Mutating a minibinder against a Corallococcus DUF4440 protein

An arginine stands out on a loop of the target, a DUF4440 domain-containing protein from Corallococcus, offering both a charged tip and a long stem for other side chains to lie against. Here a 71-residue minibinder facing that site is mutated step by step, always from the best design so far, called the current lead. All structures and binding outcomes are computed, and none is measured in a laboratory.

The target sequence is: MSHEATEAAAIRERMQRLYECWNQGDAQAYAACFTEDVDYVAFDGSHIQGRQANAEAHQALFDGVLRGSQLDGEVKSLRFLAPDVALIHTEGVIKLRWQRKAPKGRRSIQTMVAVKREGVWFFTAFQNTRIQPPNAFARFMLRLMTPKRSAAR

The starting binder is: GFTKKQKEILQIVGMADDEEQLIEALEHAIKETKNGEIKKALKSILSMVKKGMGVNKEKAVAMLIKVMKKQ

Predicted complex (target, then binder):
């Protein structure tokens, strides 16, 4: 396996650990997958700065509304910006404990940055965006509003 | 302000994206609520939703807040 393939596999293992920590409701373990100085932007645009603040926020949620929730996540793309820096996109959905099925309307995409520190990959940036695919009318309006792509200037 | 349990009930109801999710959320909240007046309010809201009386999550939350403030 190439060096890059080995490092990508290591990042994917860290991601699976992240999902496992969520599914166990373990806020400290979840936050430990991130760097101490992580920038974490939640679904509502709240900027949670730091591992400790991230742990506290998730602990409160796992003690309440997110208790028993299950995160079904998947890595969609991964590329290296530098040997020790990766840019990752994931998609996921959360099934709440009272729901029979995970709602499609709550699928989200994440942009994440991972850094390698002392031989271990950690996530240092996290941005969550809810996927809201447009209906046919909205797609039409988007085409009207989309700026022309220009290769020449 | 609101107790931890009251906040959780409001969050459960407020996370519904459509009528089906609102019904599921209300049914769950009824099962977990021990406060008699809040439980009665939840049952009333659920009945209104099932009867198609135009109660969405925002209205349901507002009705619950009104009951909770009387506690």
């Amino acid at each position: 396996m190439s060096h890059e393939a080995t490092e990508a596999a290591a990042i994917r293992e860290r991601m699976q650990r992240l999902y496992e920590c969520w599914n166990q409701g373990d806020a400290q373990a979840y936050a430990a997958c991130f760097t101490e100085d992580v920038d974490y932007v939640a679904f509502d645009g709240s900027h949670i700065q730091g591992r400790q603040a991230n742990a506290e926020a998730h602990q409160a949620l796992f003690d309440g509304v997110l208790r028993g929730s299950q995160l079904d996540g998947e890595v969609k793309s991964l590329r290296f910006l530098a040997p020790d820096v990766a840019l990752i996109h994931t998609e996921g959905v959360i099934k709440l404990r009272w729901q029979r099925k995970a709602p499609k309307g709550r699928r989200s995409i994440q942009t994440m940055v991972a850094v390698k520190r002392e031989g271990v990959w950690f996530f240092t940036a996290f941005q969550n965006t809810r996927i809201q695919p447009p209906n046919a009318f909205a797609r039409f309006m988007l085409r009207l509003m989309t700026p022309k792509r220009s290769a020449a200037r | 302000g609101f107790t931890k349990k009251q906040k959780e009930i409001l969050q459960i109801v407020g996370m519904a994206d459509d009528e089906e999710q609102l019904i599921e959320a209300l049914e769950h909240a009824i099962k977990e609520t021990k406060n008699g007046e809040i439980k009665k309010a939840l049952k009333s809201i659920l009945s209104m939703v099932k009867k198609g009386m135009g109660v969405n999550k925002e209205k349901a939350v507002a009705m619950l807040i009104k009951v909770m403030k009387k506690q």

That arginine is target R106. In the starting model, binder D17 forms salt bridges with it and with target R130. Binder Q11, I12 and M15, on helix 1, meet a nonpolar patch made of target V65, L96 and W98, while binder E8 and E32 pair with target R67 and R97.

What does D17E+Q21E+M53E do to predicted affinity? It raises it, and this variant becomes the current lead. On helix 2, binder Q21 only grazes target Q99 and P103, whereas E21 rests on P103 and forms a salt bridge with R106. In the preceding loop, binder E17 still touches R106 but bridges only to R130. Binder loop position 53 makes no lasting contact. Elsewhere, binder H28 lets go of target R97, and binder E32 of target R67. The new charge pair at 21 plausibly helps, though the mutations are not tested separately.

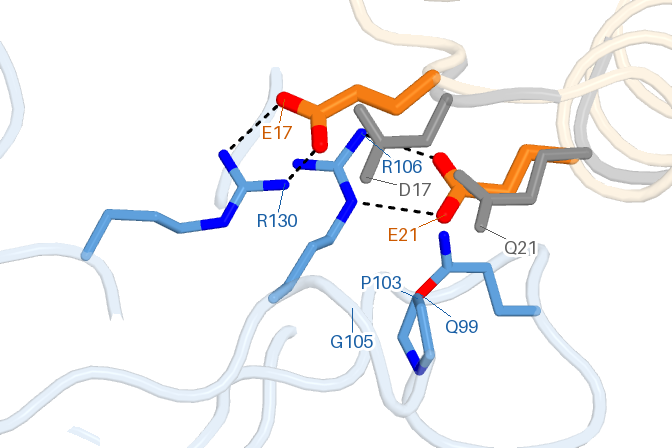
D17E and Q21E, with old side chains in gray, new ones in orange, and target residues including P103, R106 and R130 in blue. These views use one predicted model apiece and draw its polar contacts as dashes; only those that persist from model to model count as bonds in the text.

Does M15I+E17S+E24W strengthen modelled binding? No, it gets weaker, and the current lead stays. The variant cannot be placed reliably, so its contacts are unknown. The mutations replace binder M15 against target V65 and L96, the acid paired with target R130, and a helix 2 glutamate that hydrogen-bonds to the backbone of target R100. Any of these could matter.

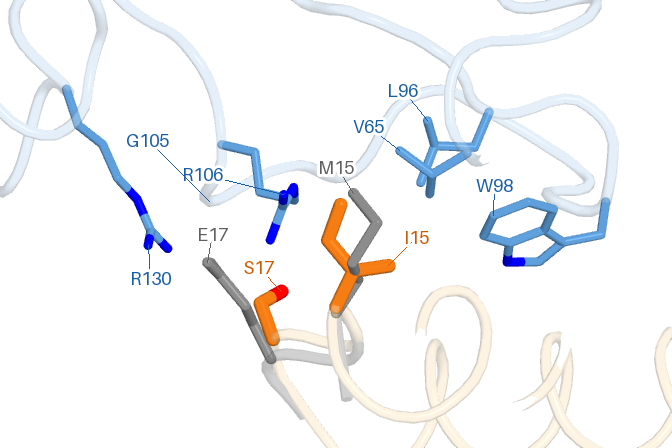
M15I and E17S near target V65, L96, R106 and R130.

Would M15F+H28A disrupt predicted binding? No, it enhances it, and both mutations are carried forward. Binder F15 keeps methionine's contacts with target V65 and L96 and its backbone hydrogen bond to R106, while also pressing against L66 and R106. On helix 2, binder A28 touches target W98 as histidine does. Binder Q11 gains a hydrogen bond to the V65 backbone, and binder E21 settles against R106. The broad aromatic ring probably fills the nonpolar patch better, although H28A may contribute.

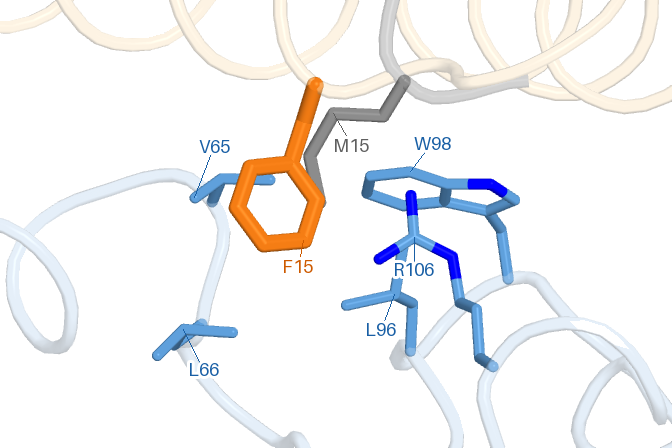
M15F among target V65, L66, L96, W98 and R106.

Does E21D+A62E undermine what the current lead does well? Yes, predicted binding falls sharply. Binder D21 hydrogen-bonds to target Q99, giving up glutamate's packing and salt bridge with target R106. Binder position 62, on helix 4, has no stable contact either way. Aspartate is one carbon shorter than glutamate, so it may carry a suitable charge without enough reach.

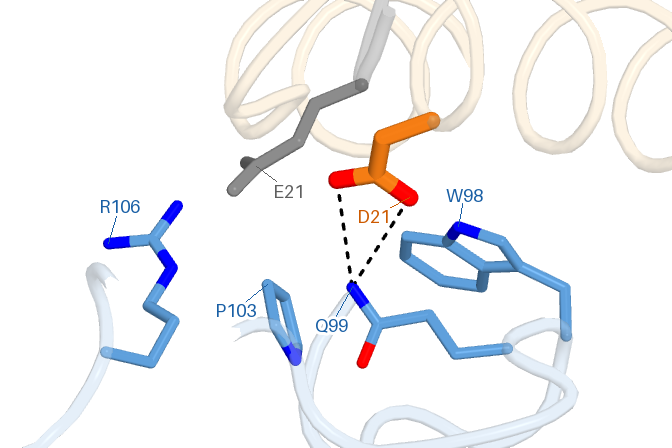
E21D with target W98, Q99, P103 and R106.

Could you tell me whether A16Y+E17W+E21W loses or gains predicted affinity? It loses a great deal, and no dependable pose emerges. In the current lead, binder loop residue A16 just brushes target R106, while binder E17 and E21 both form salt bridges with it, and E17 also pairs with target R130. Large aromatics remove those charges and may also crowd the arginines.

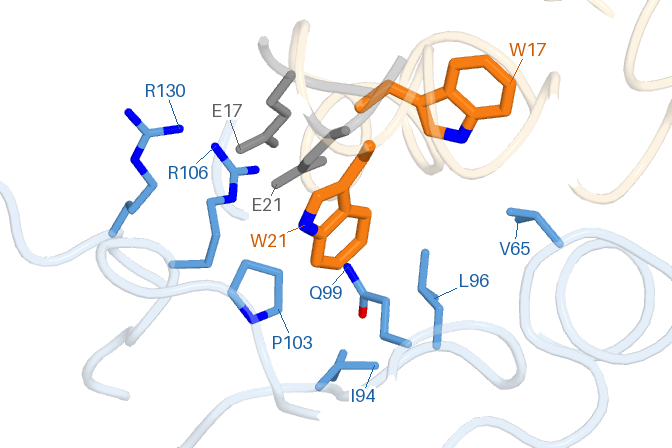
E17W and E21W near target P103, R106 and R130.

Is computed binding enhanced by I12W+F15L+E21W? No, it is greatly diminished. The complex is too uncertain to show new contacts, but the old ones suggest reasons. Tryptophan may be too bulky where binder I12 meets target W98, leucine offers the nonpolar patch less surface than binder F15, and binder W21 cannot form a salt bridge with target R106.

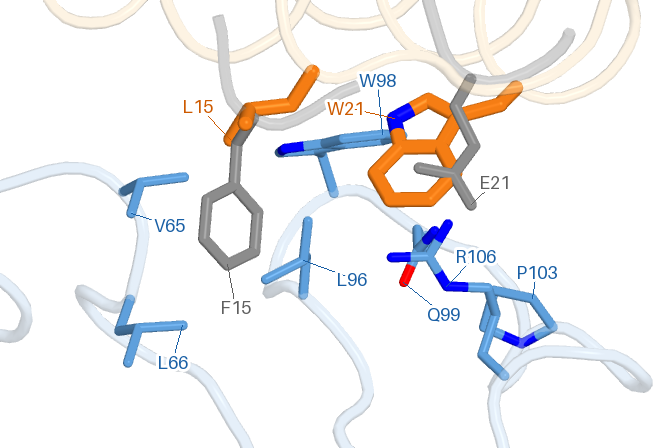
F15L and E21W with target V65, L66, L96 and R106.

What does Q11R+A28K do to expected affinity? It lowers it steeply, leaving the binder's placement in doubt. Binder Q11 hydrogen-bonds to the backbone of target V65 in the current lead, and binder A28 sits against target W98. Both replacements are long and positive, which probably suits this arginine-rich surface poorly.

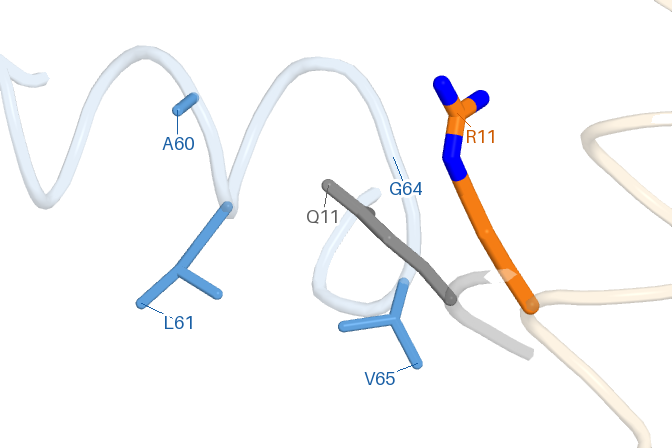
Q11R beside target A60, L61, G64 and V65.

Does F15M+E21Q strengthen predicted binding? No, restoring these starting residues weakens it. Binder M15 retains contact with target L96 and R106, including the backbone hydrogen bond, but misses V65 and L66. Binder Q21 loses the R106 salt bridge and only skims target Q99 and P103, and binder Q11 loses its bond to V65. This supports the ring and the acid as a pair, without showing which matters more.

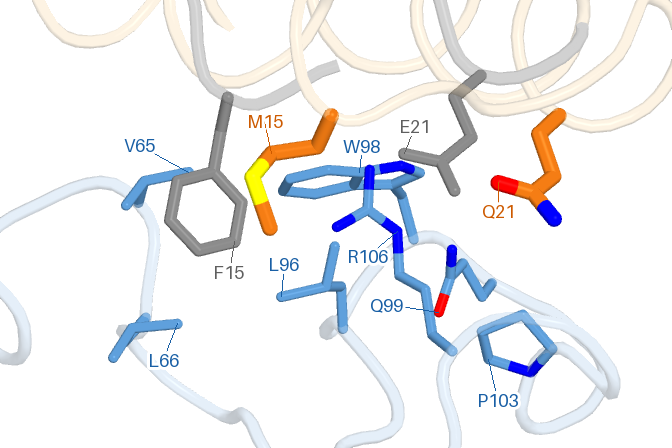
F15M and E21Q with target V65, L66, L96, P103 and R106.

Would V61I+A62E disrupt modelled binding? No, it enhances it, and the variant becomes the current lead. Neither of these helix 4 positions steadily touches the target before or after, and binder E21 stops lying against target R106 while keeping its salt bridge. The contacts do not explain the gain. Since A62E is tolerated here, E21D looks the likelier cause of the earlier loss with E21D+A62E.

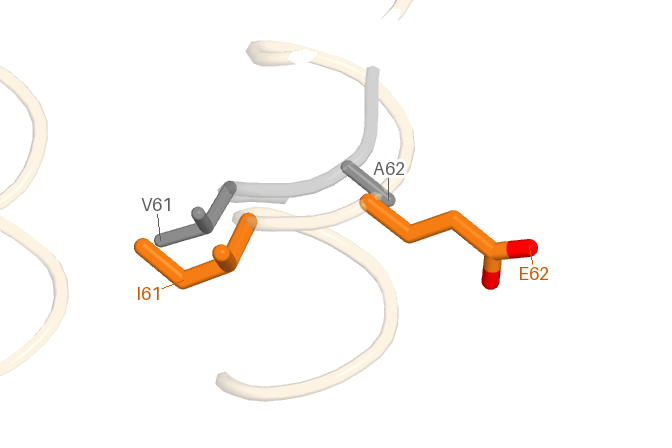
V61I and A62E, with no target residue near enough to draw.

Does I12W+E21D+A28M undermine the current lead? Yes, predicted binding is far poorer, with no trustworthy arrangement of the complex. Binder I12 fits against target V65 and W98, and binder A28 also meets W98. Enlarging both may crowd that tryptophan, while the shorter acid at binder position 21 may miss target R106.

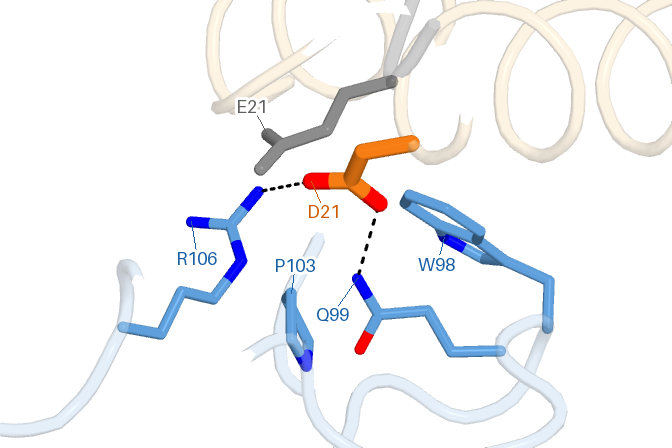
E21D beside target W98, Q99, P103 and R106.

Does E21D+K50E lose or gain computed affinity? It loses heavily. Binder D21 again trades the salt bridge with target R106 for a hydrogen bond to Q99, while binder position 50, on helix 3, makes no steady contact. The pose shifts, bringing binder E17 against target P103 and breaking the bond from binder Q11 to target V65. The lost charge pair is a likely contributor.

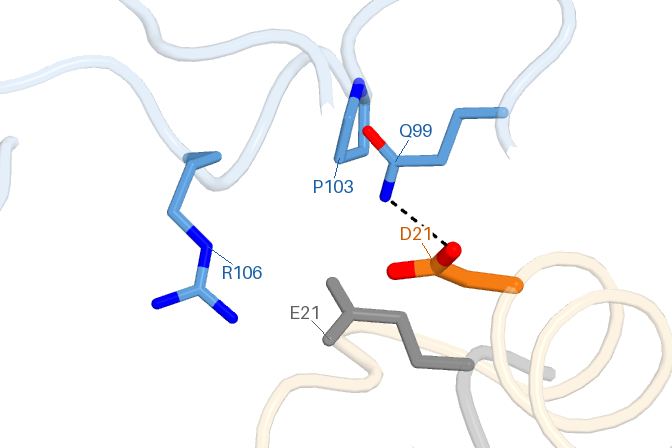
E21D with target Q99, P103 and R106.

Is predicted binding enhanced by E21D+M63L? No, it is much diminished. Binder D21 once more turns from target R106 to Q99, and binder position 63, on helix 4, has no lasting contact. Binder E24 gains a salt bridge with target R100, but binder Q11 loses its bond to target V65 and binder F15 no longer leans on R106. Every variant carrying E21D fares badly, which suggests that length matters here as well as charge.

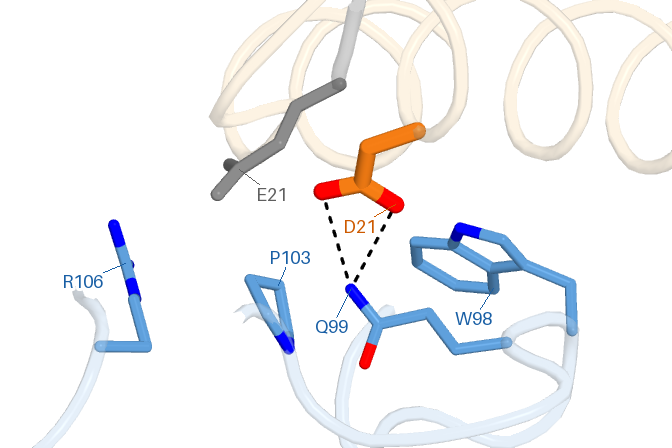
E21D near target W98, Q99, P103 and R106.

What does I12N+E17D do to modelled affinity? It lowers it greatly. Binder D17 keeps the salt bridges with target R106 and R130. Binder N12 still touches target V65 and W98 and even adds a hydrogen bond to the V65 backbone, though binder E32 loses its bridge to target R67. A plausible cost is burying a polar amide between nonpolar side chains, where it must give up contact with water.

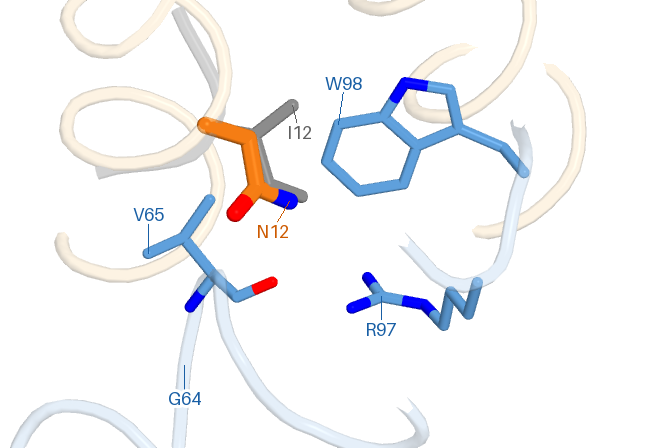
I12N among target G64, V65, R97 and W98.

Does Q11V+E17Q strengthen expected binding? No, it gets far weaker, and the pose is uncertain. Valine's side chain cannot make the hydrogen bonds that binder Q11 now offers to the backbone of target A60 and V65. Glutamine resembles binder E17 in shape but lacks the charge to pair with target R106 and R130. Either change could explain the drop.

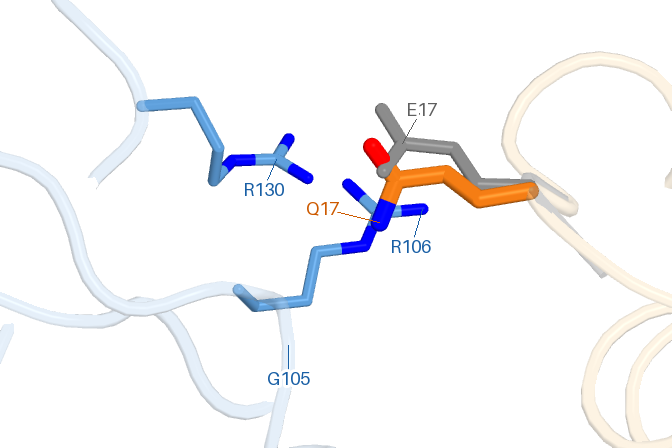
E17Q, laid onto the earlier design's pose, with target G105, R106 and R130.

Would E8Q+E24D disrupt predicted binding? Yes, severely. On helix 1, binder Q8 stays against target G64 and gains a hydrogen bond to the D63 backbone, but glutamate's salt bridges with target R67 and R97 are gone. Binder position 24 hardly reaches the target with either acid, so neutralizing position 8 is the more probable cause.

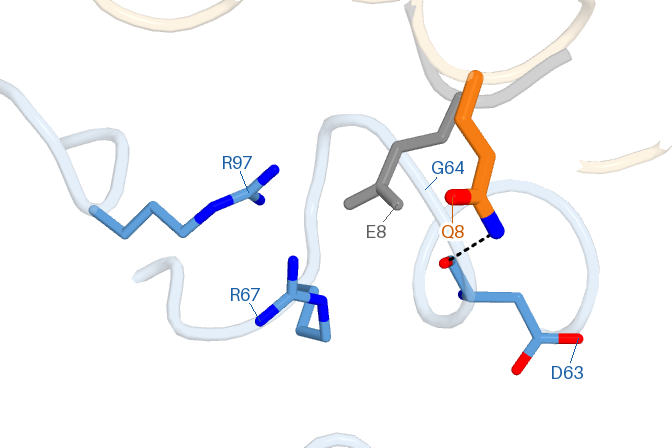
E8Q with target D63, G64, R67 and R97.

Does I12V+E32Q undermine the current lead? Yes, computed binding drops a long way. The smaller binder V12 keeps target W98 but loses V65. On helix 2, binder Q32 has no steady contact where glutamate pairs with target R67 and R97. Binder E8 also slips off target G64, and binder Q11 loses its V65 bond. New contacts from binder E21 and E24 apparently cannot make up for the lost packing and charge.

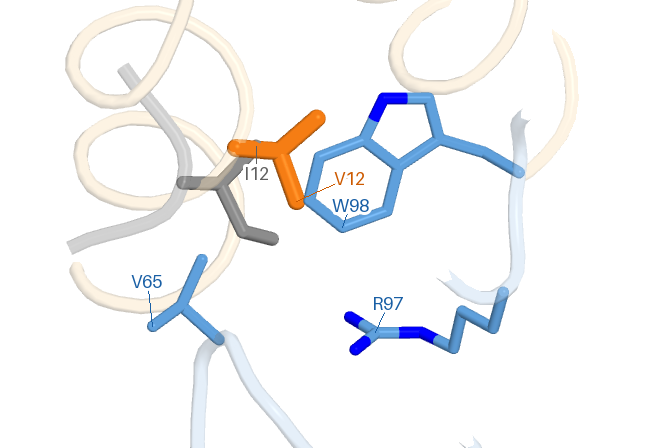
I12V beside target V65, R97 and W98.

Could you tell me whether Q11M+A28F loses or gains predicted affinity? It loses by a wide margin. Binder M11 still rests on target V65 but makes no hydrogen bonds to the A60 and V65 backbone. Binder F28 touches target R97 as well as W98, yet binder E32 loses its bridge to target R67 and binder E8 leaves target G64. The extra nonpolar contact seems a poor exchange for those polar interactions.

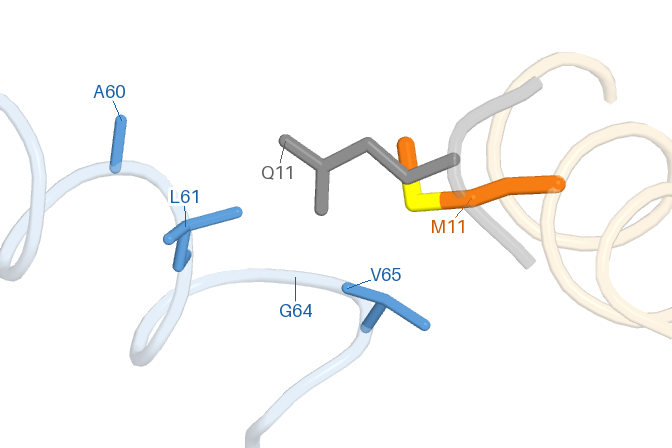
Q11M near target A60, L61, G64 and V65.

Which design comes out best overall? It is the one carrying M15F+D17E+Q21E+H28A+M53E+V61I+A62E, which is predicted to bind far better than the start and has a confidently modelled interface.

Its sequence is: GFTKKQKEILQIVGFAEDEEELIEALEAAIKETKNGEIKKALKSILSMVKKGEGVNKEKAIEMLIKVMKKQ

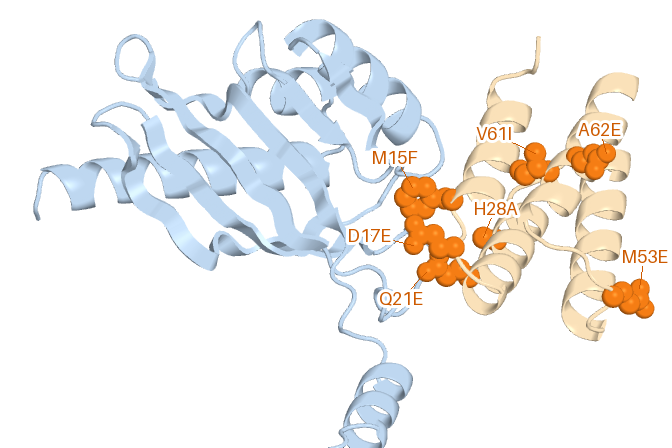
The final complex, with the target in pale blue, the binder in pale orange, and side chains that differ from the start as orange spheres.

What does this target want from a binder? The predictions favor a nonpolar center flanked by acids, though each position's role is inferred from combined mutations. In the center, they favor an aromatic binder F15 against target V65, L96 and R106, a medium-sized nonpolar I12 against target V65 and W98, and a small A28 beside W98. Binder Q11 supplies an amide for the backbone of target A60 and V65. On one flank, binder E8 and E32 pair with target R67 and R97. On the other, an acid at binder position 17 pairs with target R106 and R130, and position 21 appears to need glutamate's full length to reach R106.

What is best avoided? The predictions disfavor neutralizing those acids, shortening binder E21, replacing the amide of binder Q11, or making binder position 12 polar, smaller or much bulkier. Variants that bring positive charge toward the target's arginines or enlarge binder A28 also fare poorly in the models.